# Antibody Fv variants against a Nitrospinota SH3b domain-containing protein

Target, an SH3b domain-containing protein from Nitrospinota: MEELLLDKSHTVHLKPEGEICNRLKQGTRVKIMNKKGNWLHITWRSGKKKGWINCYPQVDQSQSN

Starting Fv, with heavy and light chains each numbered sequentially: VH: QVQLVQSGAEVKKPGSSVKVSCKASGGDFSSFYISWVRQAPGQGLEWMGWIYVNNGTTNYAQKFQGRVIITADESSNTAYMELNSLKSEDTAVYYCAKRLLILTSGPGPFYAWFLDIWGQGTMVTVSS VL: DIVLTQTPLSLPVSLGDQASISCRSSQSLLDSDGNNYLHWYLQKPGQSPKLLIYKVSNRFSGVPDRFSGSGSGTDFTLKISRVEAEDLGVYFCSQVNKNGQVTFGAGTKLELK

Computed backbone of the complex, before any changes:
């Protein structure tokens, strides 16, 4: 999955619609592992951290190419 | 951290072709979009095209359509740019560069990106 | 095709001056999401270009706050509040259109008087 730059602050959740476990600041680089509706499953810190962020649907990789 | 290292300088005759390589280290090469951008001496930047390494999909600038071929080899983590039918005006430094996608809060278009990691450049000189 | 026109093409300065660089687009860059996907790069002498500002006004990592960007639609400006020697080089604006095509302005060379 392609690397992304966060352009604002995001809360990170353990599951889609689940408990908040972290907060990522603007300028954080993350990788998308997969997607479920409006939720992105992301990793950061070289895969040592993972969780879900809620954001508006981004054009998925097959459409954005 | 991602690095892009390009092949060495080349001297070519008009009518020939050149193939410049761009080797990636770090990151997940198959997930990269690699652009090629050239700069003639004392001139500005001119985008030539990009490749999505994963599936080999390419997008070429109209000016270079039919003369440029961009490819990638996942086994060697290397992207290539081939420019055919060289002329003296093709004398330039050729850069490869990787996109960085921006996650926005609105509908996230595939054009929401910039080039964050650049190779060191490859000088190609075309002379009689 | 979208054409980006930069002015001036050459900007002679003294260290400590304020500098202002214009980028005008032949078509509006204002997207339906309210963003303008216009970026600025700096190419220092003998170096590859480096990203400076993305989406008009967002400084990339490590870029000093003396750099600021503004504008919307067709008119964009990069300002340097107090020019330092390390700021010398060529500044390019850039955009990606809806077909994934990239264009650059012709560049503005920031140089000492």
């Amino acid at each position: 999955m392609e690397e992304l730059l966060l352009d604002k602050s995001h809360t990170v959740h353990l599951k889609p619609e689940g408990e908040i476990c972290n907060r990522l600041k603007q300028g954080t680089r993350v990788k998308i592992m997969n997607k479920k509706g409006n939720w992105l499953h992301i990793t950061w810190r070289s895969g040592k951290k993972k969780g879900w962020i809620n954001c508006y649907p981004q054009v998925d990789q097959s459409q954005s190419n | 951290q991602v690095q892009l290292v390009q092949s060495g300088a080349e001297v070519k005759k008009p009518g020939s072709s050149v193939k410049v390589s761009c080797k990636a280290s770090g990151g997940d090469f198959s997930s990269f979009y690699i652009s090629w951008v050239r700069q003639a001496p004392g001139q500005g930047l001119e985008w030539m095209g990009w490749i999505y390494v994963n599936n080999g999909t390419t997008n070429y600038a109209q000016k270079f359509q039919g003369r440029v071929i961009i490819t990638a080899d996942e086994s060697s983590n290397t992207a290539y740019m081939e420019l055919n039918s060289l002329k003296s005006e093709d004398t330039a430094v050729y850069y490869c560069a990787k996109r960085l996608l921006i996650l926005t809060s609105g509908p996230g278009p595939f054009y929401a990106w910039f080039l964050d990691i650049w190779g060191q450049g490859t000088m190609v000189t075309v002379s009689s | 095709d979208i054409v980006l026109t930069q002015t001036p093409l050459s900007l002679p300065v003294s260290l400590g001056d304020q500098a202002s660089i214009s980028c005008r687009s032949s078509q509006s860059l204002l997207d339906s999401d309210g963003n303008n996907y216009l970026h600025w790069y700096l190419q220092k002498p003998g170096q590859s270009p480096k990203l400076l500002i993305y989406k008009v006004s967002n400084r990339f990592s490590g870029v000093p706050d003396r750099f600021s960007g503004s504008g919307s639609g067709t008119d964009f400006t990069l300002k340097i509040s107090r020019v330092e020697a390390e700021d010398l080089g060529v500044y390019f604006c850039s955009q990606v259109n809806k077909n994934g095509q990239v264009t650059f302005g012709a560049g503005t060379k920031l140089e000492l008087k």

All structures and binding outcomes here were computed rather than measured.

## 1. Heavy F114I + light F60Y

Heavy Phe114 (CDR-H3) rested against target Leu5, and light Phe60 (CDR-L2) grazed target Arg29. Under these swaps, the predicted interface weakened, so the starting design remained the template, the best design so far. Light Tyr60 reached Leu5 and hydrogen-bonded to Arg29, but heavy Ile114 lost touch with the target, which may have outweighed those gains.

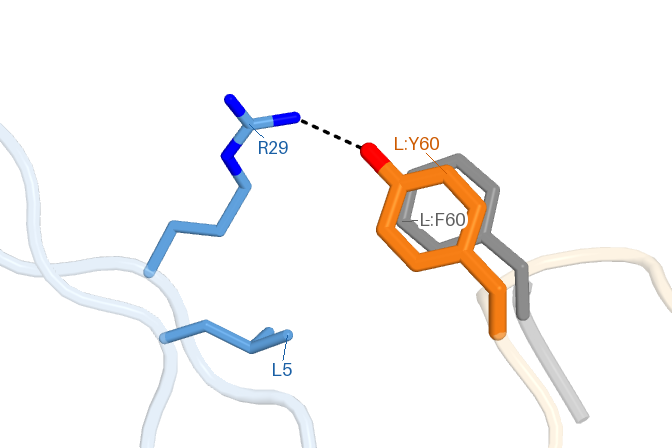
Light F60Y near target Leu5 and Arg29, with the old side chain gray, the new one orange and target residues blue. Dashes in these pictures mark polar contacts in a single prediction; the text counts only contacts that most of the models share.

## 2. Heavy Y33W

Heavy Tyr33 (CDR-H1) lay against target Glu2. Predicted binding was essentially unchanged, and the template stayed. Tryptophan hydrogen-bonded to Glu2, apparently an even trade for the tyrosine's packing.

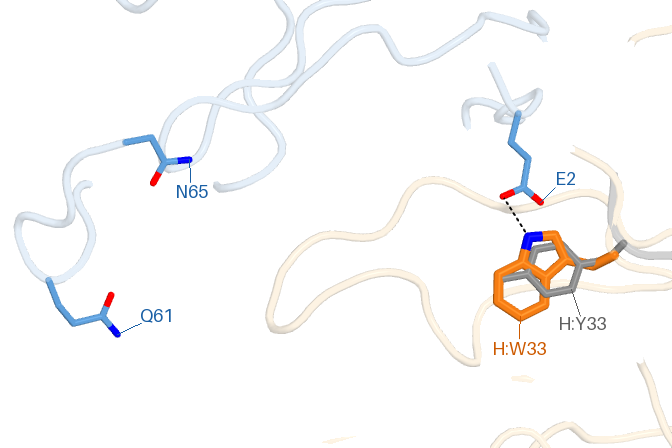
Heavy Y33W with target Glu2, Gln61 and Asn65.

## 3. Heavy R99Y

Heavy Arg99 (CDR-H3) formed a salt bridge with target Glu2. With tyrosine there, predicted affinity fell, and the swap was dropped. Tyr99 found no stable partner, and the binder shifted, loosening CDR-H3 from target Glu2, Glu3 and Leu5. Heavy Tyr33 and Tyr52 made new contacts with Glu2, but these neutral rings probably could not replace the charge pair.

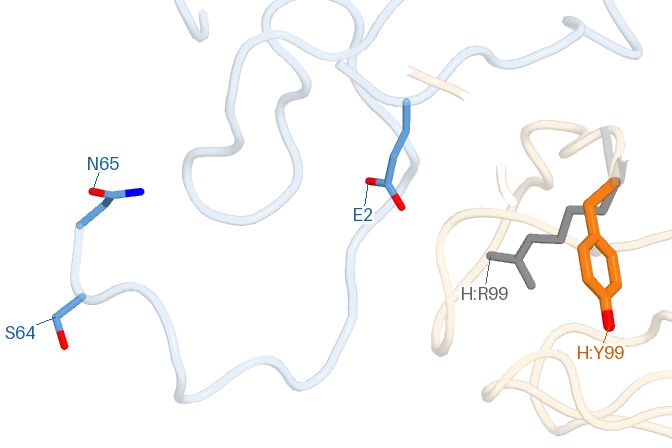
Heavy R99Y with target Glu2, Ser64 and Asn65.

## 4. Heavy D28E + G108R + F110M

Heavy Asp28 (CDR-H1) brushed target Met1, while Gly108 and Phe110 (CDR-H3) had no lasting contacts. The modelled interface became neither stronger nor weaker, and the template stayed. The new residues were just as peripheral, which likely explained the tolerance.

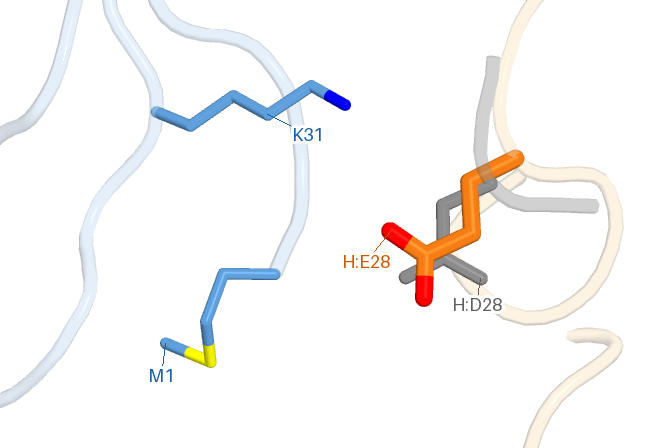
Heavy D28E with target Met1 and Lys31.

## 5. Heavy F32L

Heavy Phe32 (CDR-H1) did not engage the target. Predicted binding was about the same, and the swap was not kept. Leucine made no stable contact either.

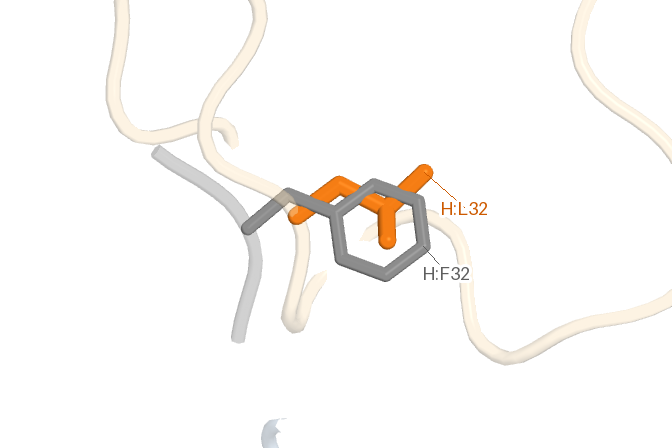
Heavy F32L, with no target residue near enough to be drawn.

## 6. Heavy S31G

Heavy Ser31 (CDR-H1) sat against target Met1 and Glu2. With glycine, computed affinity held, and the template stayed. Gly31 only skimmed both residues, suggesting that the serine side chain contributed little.

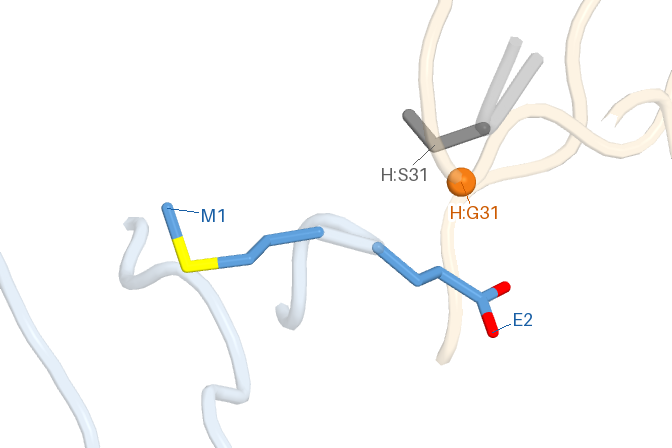
Heavy S31G with target Met1 and Glu2.

## 7. Heavy L101N + F114V

Heavy Leu101 (CDR-H3) contacted target Glu2 and Leu4, and its backbone hydrogen-bonded to that of Leu5, which heavy Phe114 also touched. The predicted interface became far weaker, and both swaps were dropped. No reliable binding arrangement emerged. A polar amide and a shorter side chain may together have left the target's leucines poorly covered.

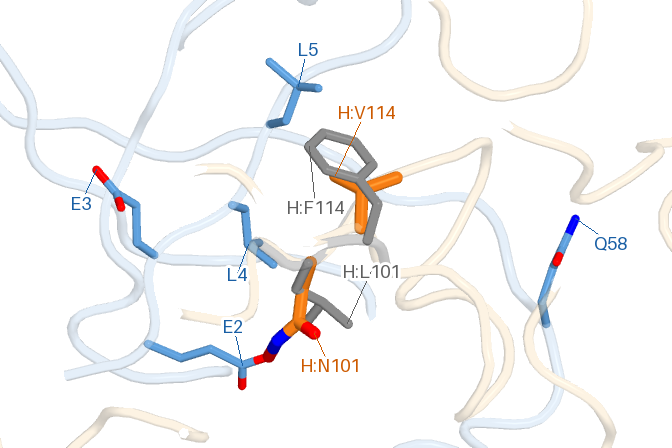
Heavy L101N + F114V with target Glu2, Glu3, Leu4 and Leu5.

## 8. Heavy R99F + G108T

Heavy Arg99 paired with target Glu2, whereas Gly108 had no regular partner. Predicted binding was severely impaired, so the template stayed. The complex could not be modelled with confidence. Loss of the salt bridge was a plausible cause, as in trial 3, although threonine might also have constrained the loop.

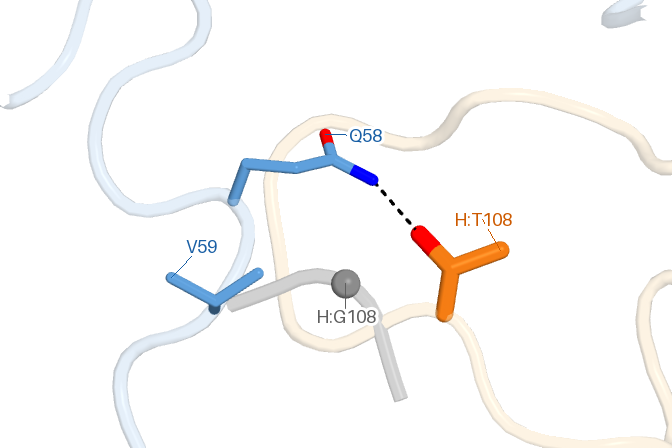
Heavy G108T with target Gln58 and Val59.

## 9. Heavy L103Q

Heavy Leu103 (CDR-H3) touched target Leu6 and Leu40 and made backbone hydrogen bonds with Leu5 and Asp7. With glutamine, predicted affinity held, and the swap was not kept. Gln103 lay against Leu4 and Leu6 and retained the Leu5 backbone bond, which may have offset losing Asp7 and Leu40.

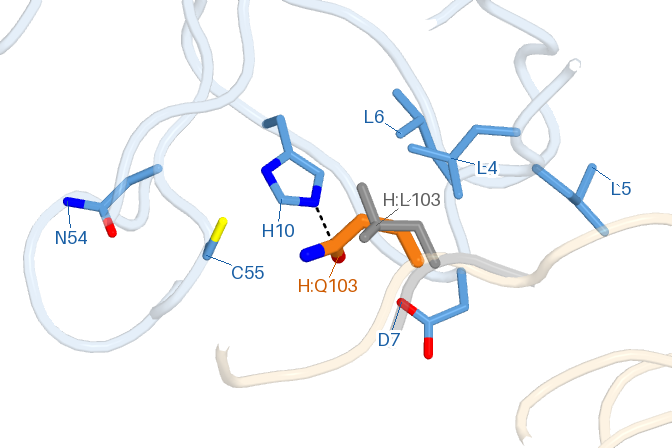
Heavy L103Q with target Leu4, Leu5, Leu6, Asp7 and His10.

## 10. Heavy D28Y + Y33K + light K55D

Heavy Asp28 grazed target Met1, heavy Tyr33 contacted Glu2, and light Lys55 (CDR-L2) formed a salt bridge with Asp7. The predicted interface weakened sharply, and the template stayed. No dependable placement was found. Light Asp55 could have repelled target Asp7, but no swap was isolated.

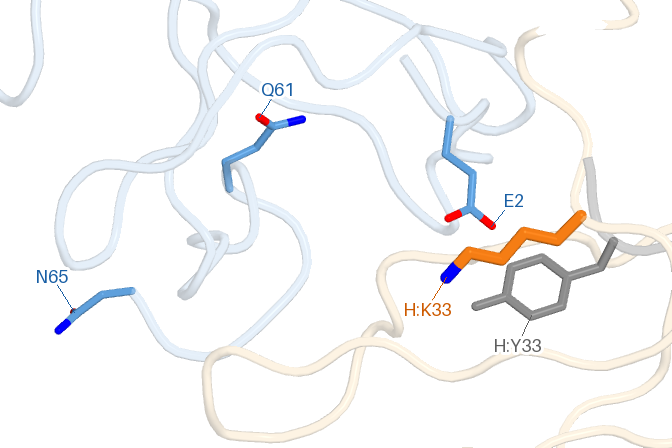
Heavy Y33K with target Glu2, Gln61 and Asn65.

## 11. Heavy L100M + F114M

Heavy Leu100 (CDR-H3) lay along target Glu3, Leu4 and Leu5, and heavy Phe114 also met Leu5. Predicted binding was greatly impaired, and the swaps were dropped. The binder's position became uncertain. Flexible methionine is still hydrophobic, so this surface may depend on side-chain shape as well.

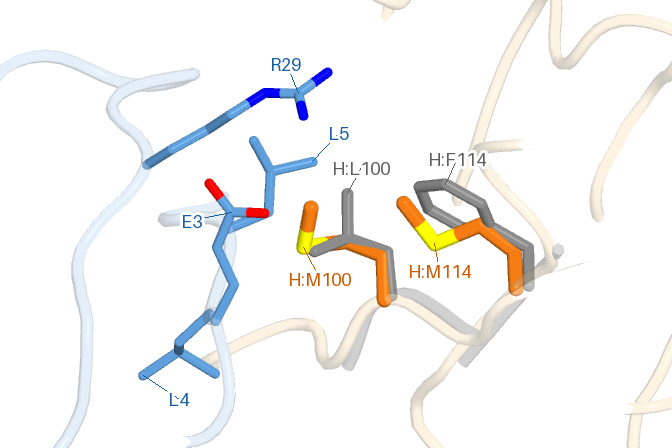
Heavy L100M + F114M with target Glu3, Leu4, Leu5 and Arg29.

## 12. Heavy D116E

Heavy Asp116 (CDR-H3) formed a salt bridge with target Arg29 but sat near the like-charged Glu3. With glutamate, predicted affinity rose, and this variant became the template.

Glu116 kept the bridge as the binder shifted. Heavy Ile102 gained contact with target Leu5, heavy Phe114 and light Tyr54 lost it, and light Lys55 parted from Asp7. The longer side chain may have reached Arg29 more comfortably. Repulsion from Glu3 eased here but returned in later models, making it a doubtful explanation.

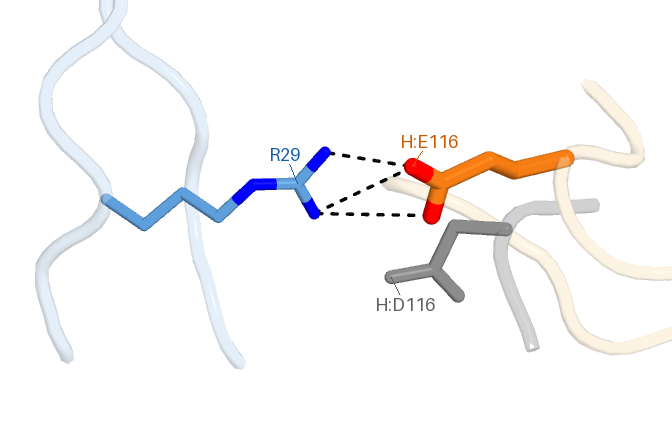
Heavy D116E with target Arg29.

## 13. Heavy L103F + G108E + Y111E

In the new template's CDR-H3, Leu103 contacted target Leu4, Leu6, His10 and Cys55, with backbone bonds to Leu5 and Asp7. Heavy Gly108 grazed target Tyr56, and heavy Tyr111 touched Leu4 and Leu40. The predicted interface strengthened, and all three swaps entered the template.

Phe103 additionally reached target Leu40, Ile53 and Pro57, while neither glutamate engaged the target. The loop lost contacts with Asp7, but heavy Gly106 gained a backbone bond to target Cys55, and heavy Pro107 bonded to Lys35 and lay against Tyr56. The larger ring plausibly filled this hydrophobic patch better, though its effect was not isolated.

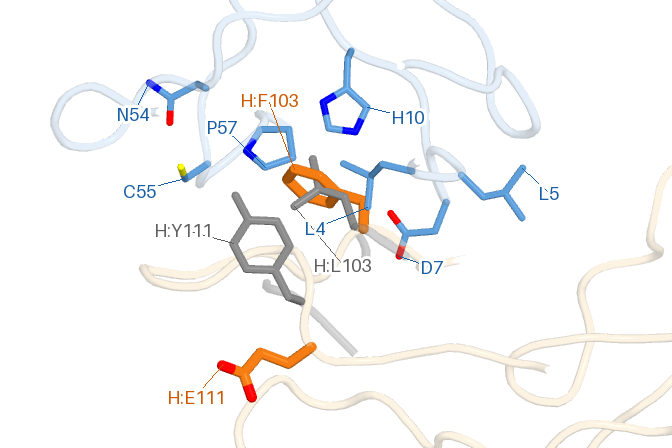
Heavy L103F + Y111E with target Leu4, His10, Cys55 and Pro57.

## 14. Heavy L101T + P109V + light Y54G

Heavy Leu101 contacted target Glu2 and Leu4, heavy Pro109 (CDR-H3) touched Leu40 and Cys55, and light framework Tyr54 again met Leu5. Predicted binding was severely impaired, and the template stayed.

Heavy Thr101 kept its Leu4 contact and Leu5 backbone bond and hydrogen-bonded to Glu2, but heavy Val109 and light Gly54 disengaged. The binder shifted, drawing heavy Phe103 off target Ile53 and Pro57. Lost packing and proline rigidity probably outweighed a new salt bridge between heavy Asp28 and target Lys31.

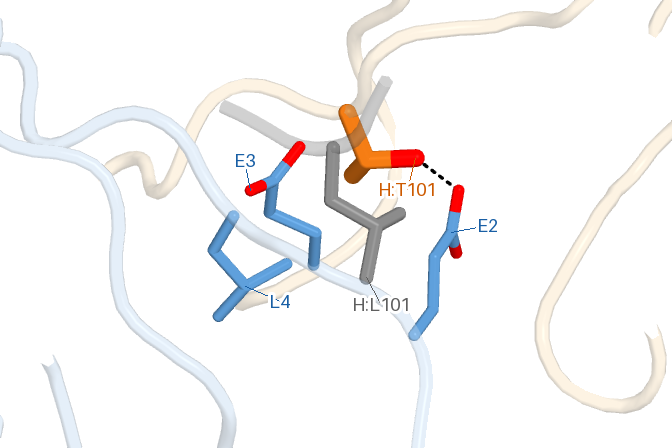
Heavy L101T with target Glu2, Glu3 and Leu4.

## 15. Heavy S31I

Heavy Ser31 now rested on target Met1 alone. With isoleucine, computed affinity held, and the swap was not kept. Ile31 also reached Glu2, but as with glycine, side-chain size seemed to matter little here.

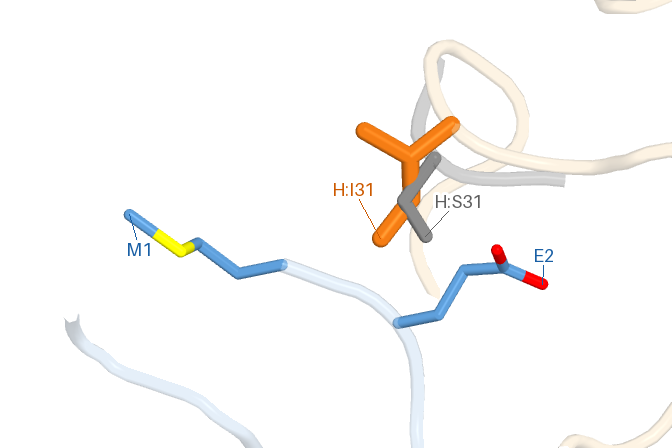
Heavy S31I with target Met1 and Glu2.

## 16. Heavy Y52K + F110I

Heavy Tyr52 (CDR-H2) had no persistent contact, while heavy Phe110 now touched target Ile32, Lys35 and Leu40. The modelled interface became stronger, and both swaps joined the template. Heavy Lys52 remained unengaged, and Ile110 exchanged Lys35 for Leu4. Branched isoleucine may have fitted better among these aliphatic residues, though a long-range effect of the lysine could not be excluded.

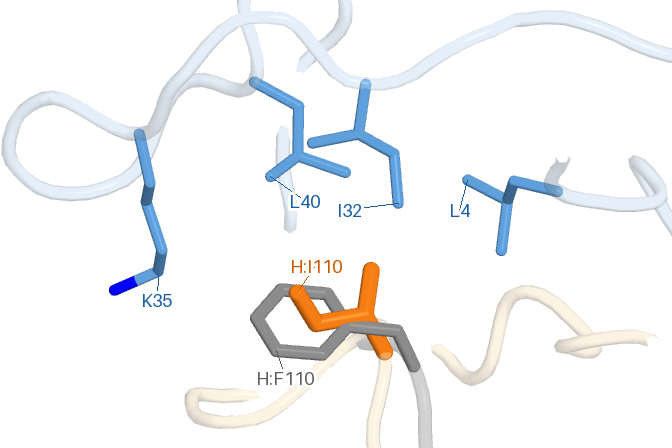
Heavy F110I with target Leu4, Ile32, Lys35 and Leu40.

## 17. Heavy F103L + I110F + E116D

Heavy Phe103 spanned the patch around target Leu40, heavy Ile110 contacted Leu4, Ile32 and Leu40, and heavy Glu116 paired with Arg29. With the starting residues restored at these positions, predicted binding was greatly impaired, and the template stayed.

Heavy Leu103 no longer reached target Leu40, Ile53, Cys55 or Pro57, Phe110 lost Leu4, and Pro109 left Leu40. Heavy Asp116 kept the salt bridge, and light Asn58 gained a hydrogen bond to target Gln26. Reduced hydrophobic packing was the likeliest cause, although the reversions were not separated.

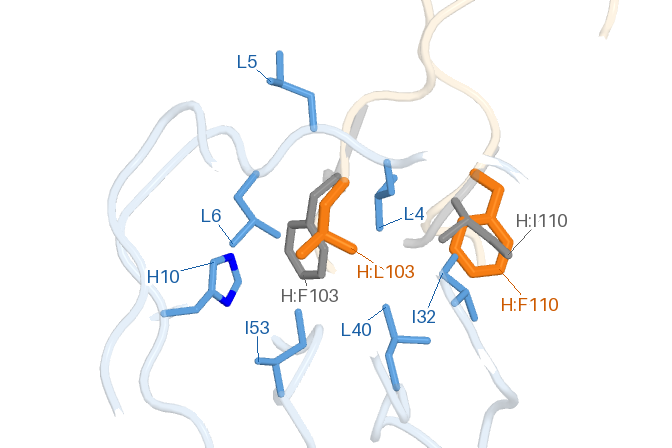
Heavy F103L + I110F with target Leu4, Leu6, Ile32, Leu40 and Ile53.

## Final design

The trial 16 variant was best overall, carrying heavy Y52K + L103F + G108E + F110I + Y111E + D116E. Its interface was confidently modelled, and it was predicted to bind far better than the starting design.

Final sequence: VH: QVQLVQSGAEVKKPGSSVKVSCKASGGDFSSFYISWVRQAPGQGLEWMGWIKVNNGTTNYAQKFQGRVIITADESSNTAYMELNSLKSEDTAVYYCAKRLLIFTSGPEPIEAWFLEIWGQGTMVTVSS VL: DIVLTQTPLSLPVSLGDQASISCRSSQSLLDSDGNNYLHWYLQKPGQSPKLLIYKVSNRFSGVPDRFSGSGSGTDFTLKISRVEAEDLGVYFCSQVNKNGQVTFGAGTKLELK

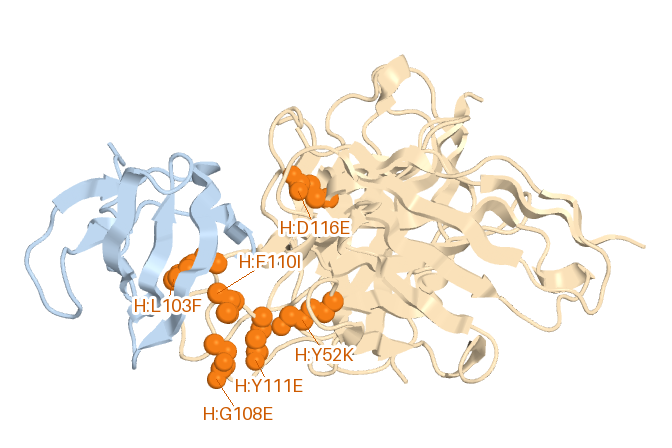
The final complex, with the target pale blue, the binder pale orange and side chains differing from the start as orange spheres.

## What the target wants from a binder

The predictions favored a CDR-H3 that hydrogen-bonded to the target backbone at Leu5 and Cys55 and covered the neighboring hydrophobic surface. The best design placed a large aromatic at heavy 103 against target Leu4, Leu6, Leu40 and Ile53, with isoleucine at heavy 110 and proline at heavy 109 alongside. Heavy Leu100, Leu101 and Phe114 and light Tyr54 covered the target's Glu3–Leu5 strand.

Complementary charges were also favored: heavy Arg99 opposite target Glu2, and glutamate rather than aspartate at heavy 116 opposite Arg29. Light Lys55 paired with target Asp7 in the final model, though that contact came and went.

The predictions argued against aromatics at heavy 99. They also disfavored combinations that made the strand-covering residues smaller, polar or more flexible, or that put an acid at light 55. Single swaps at heavy 31 to 33 made little predicted difference.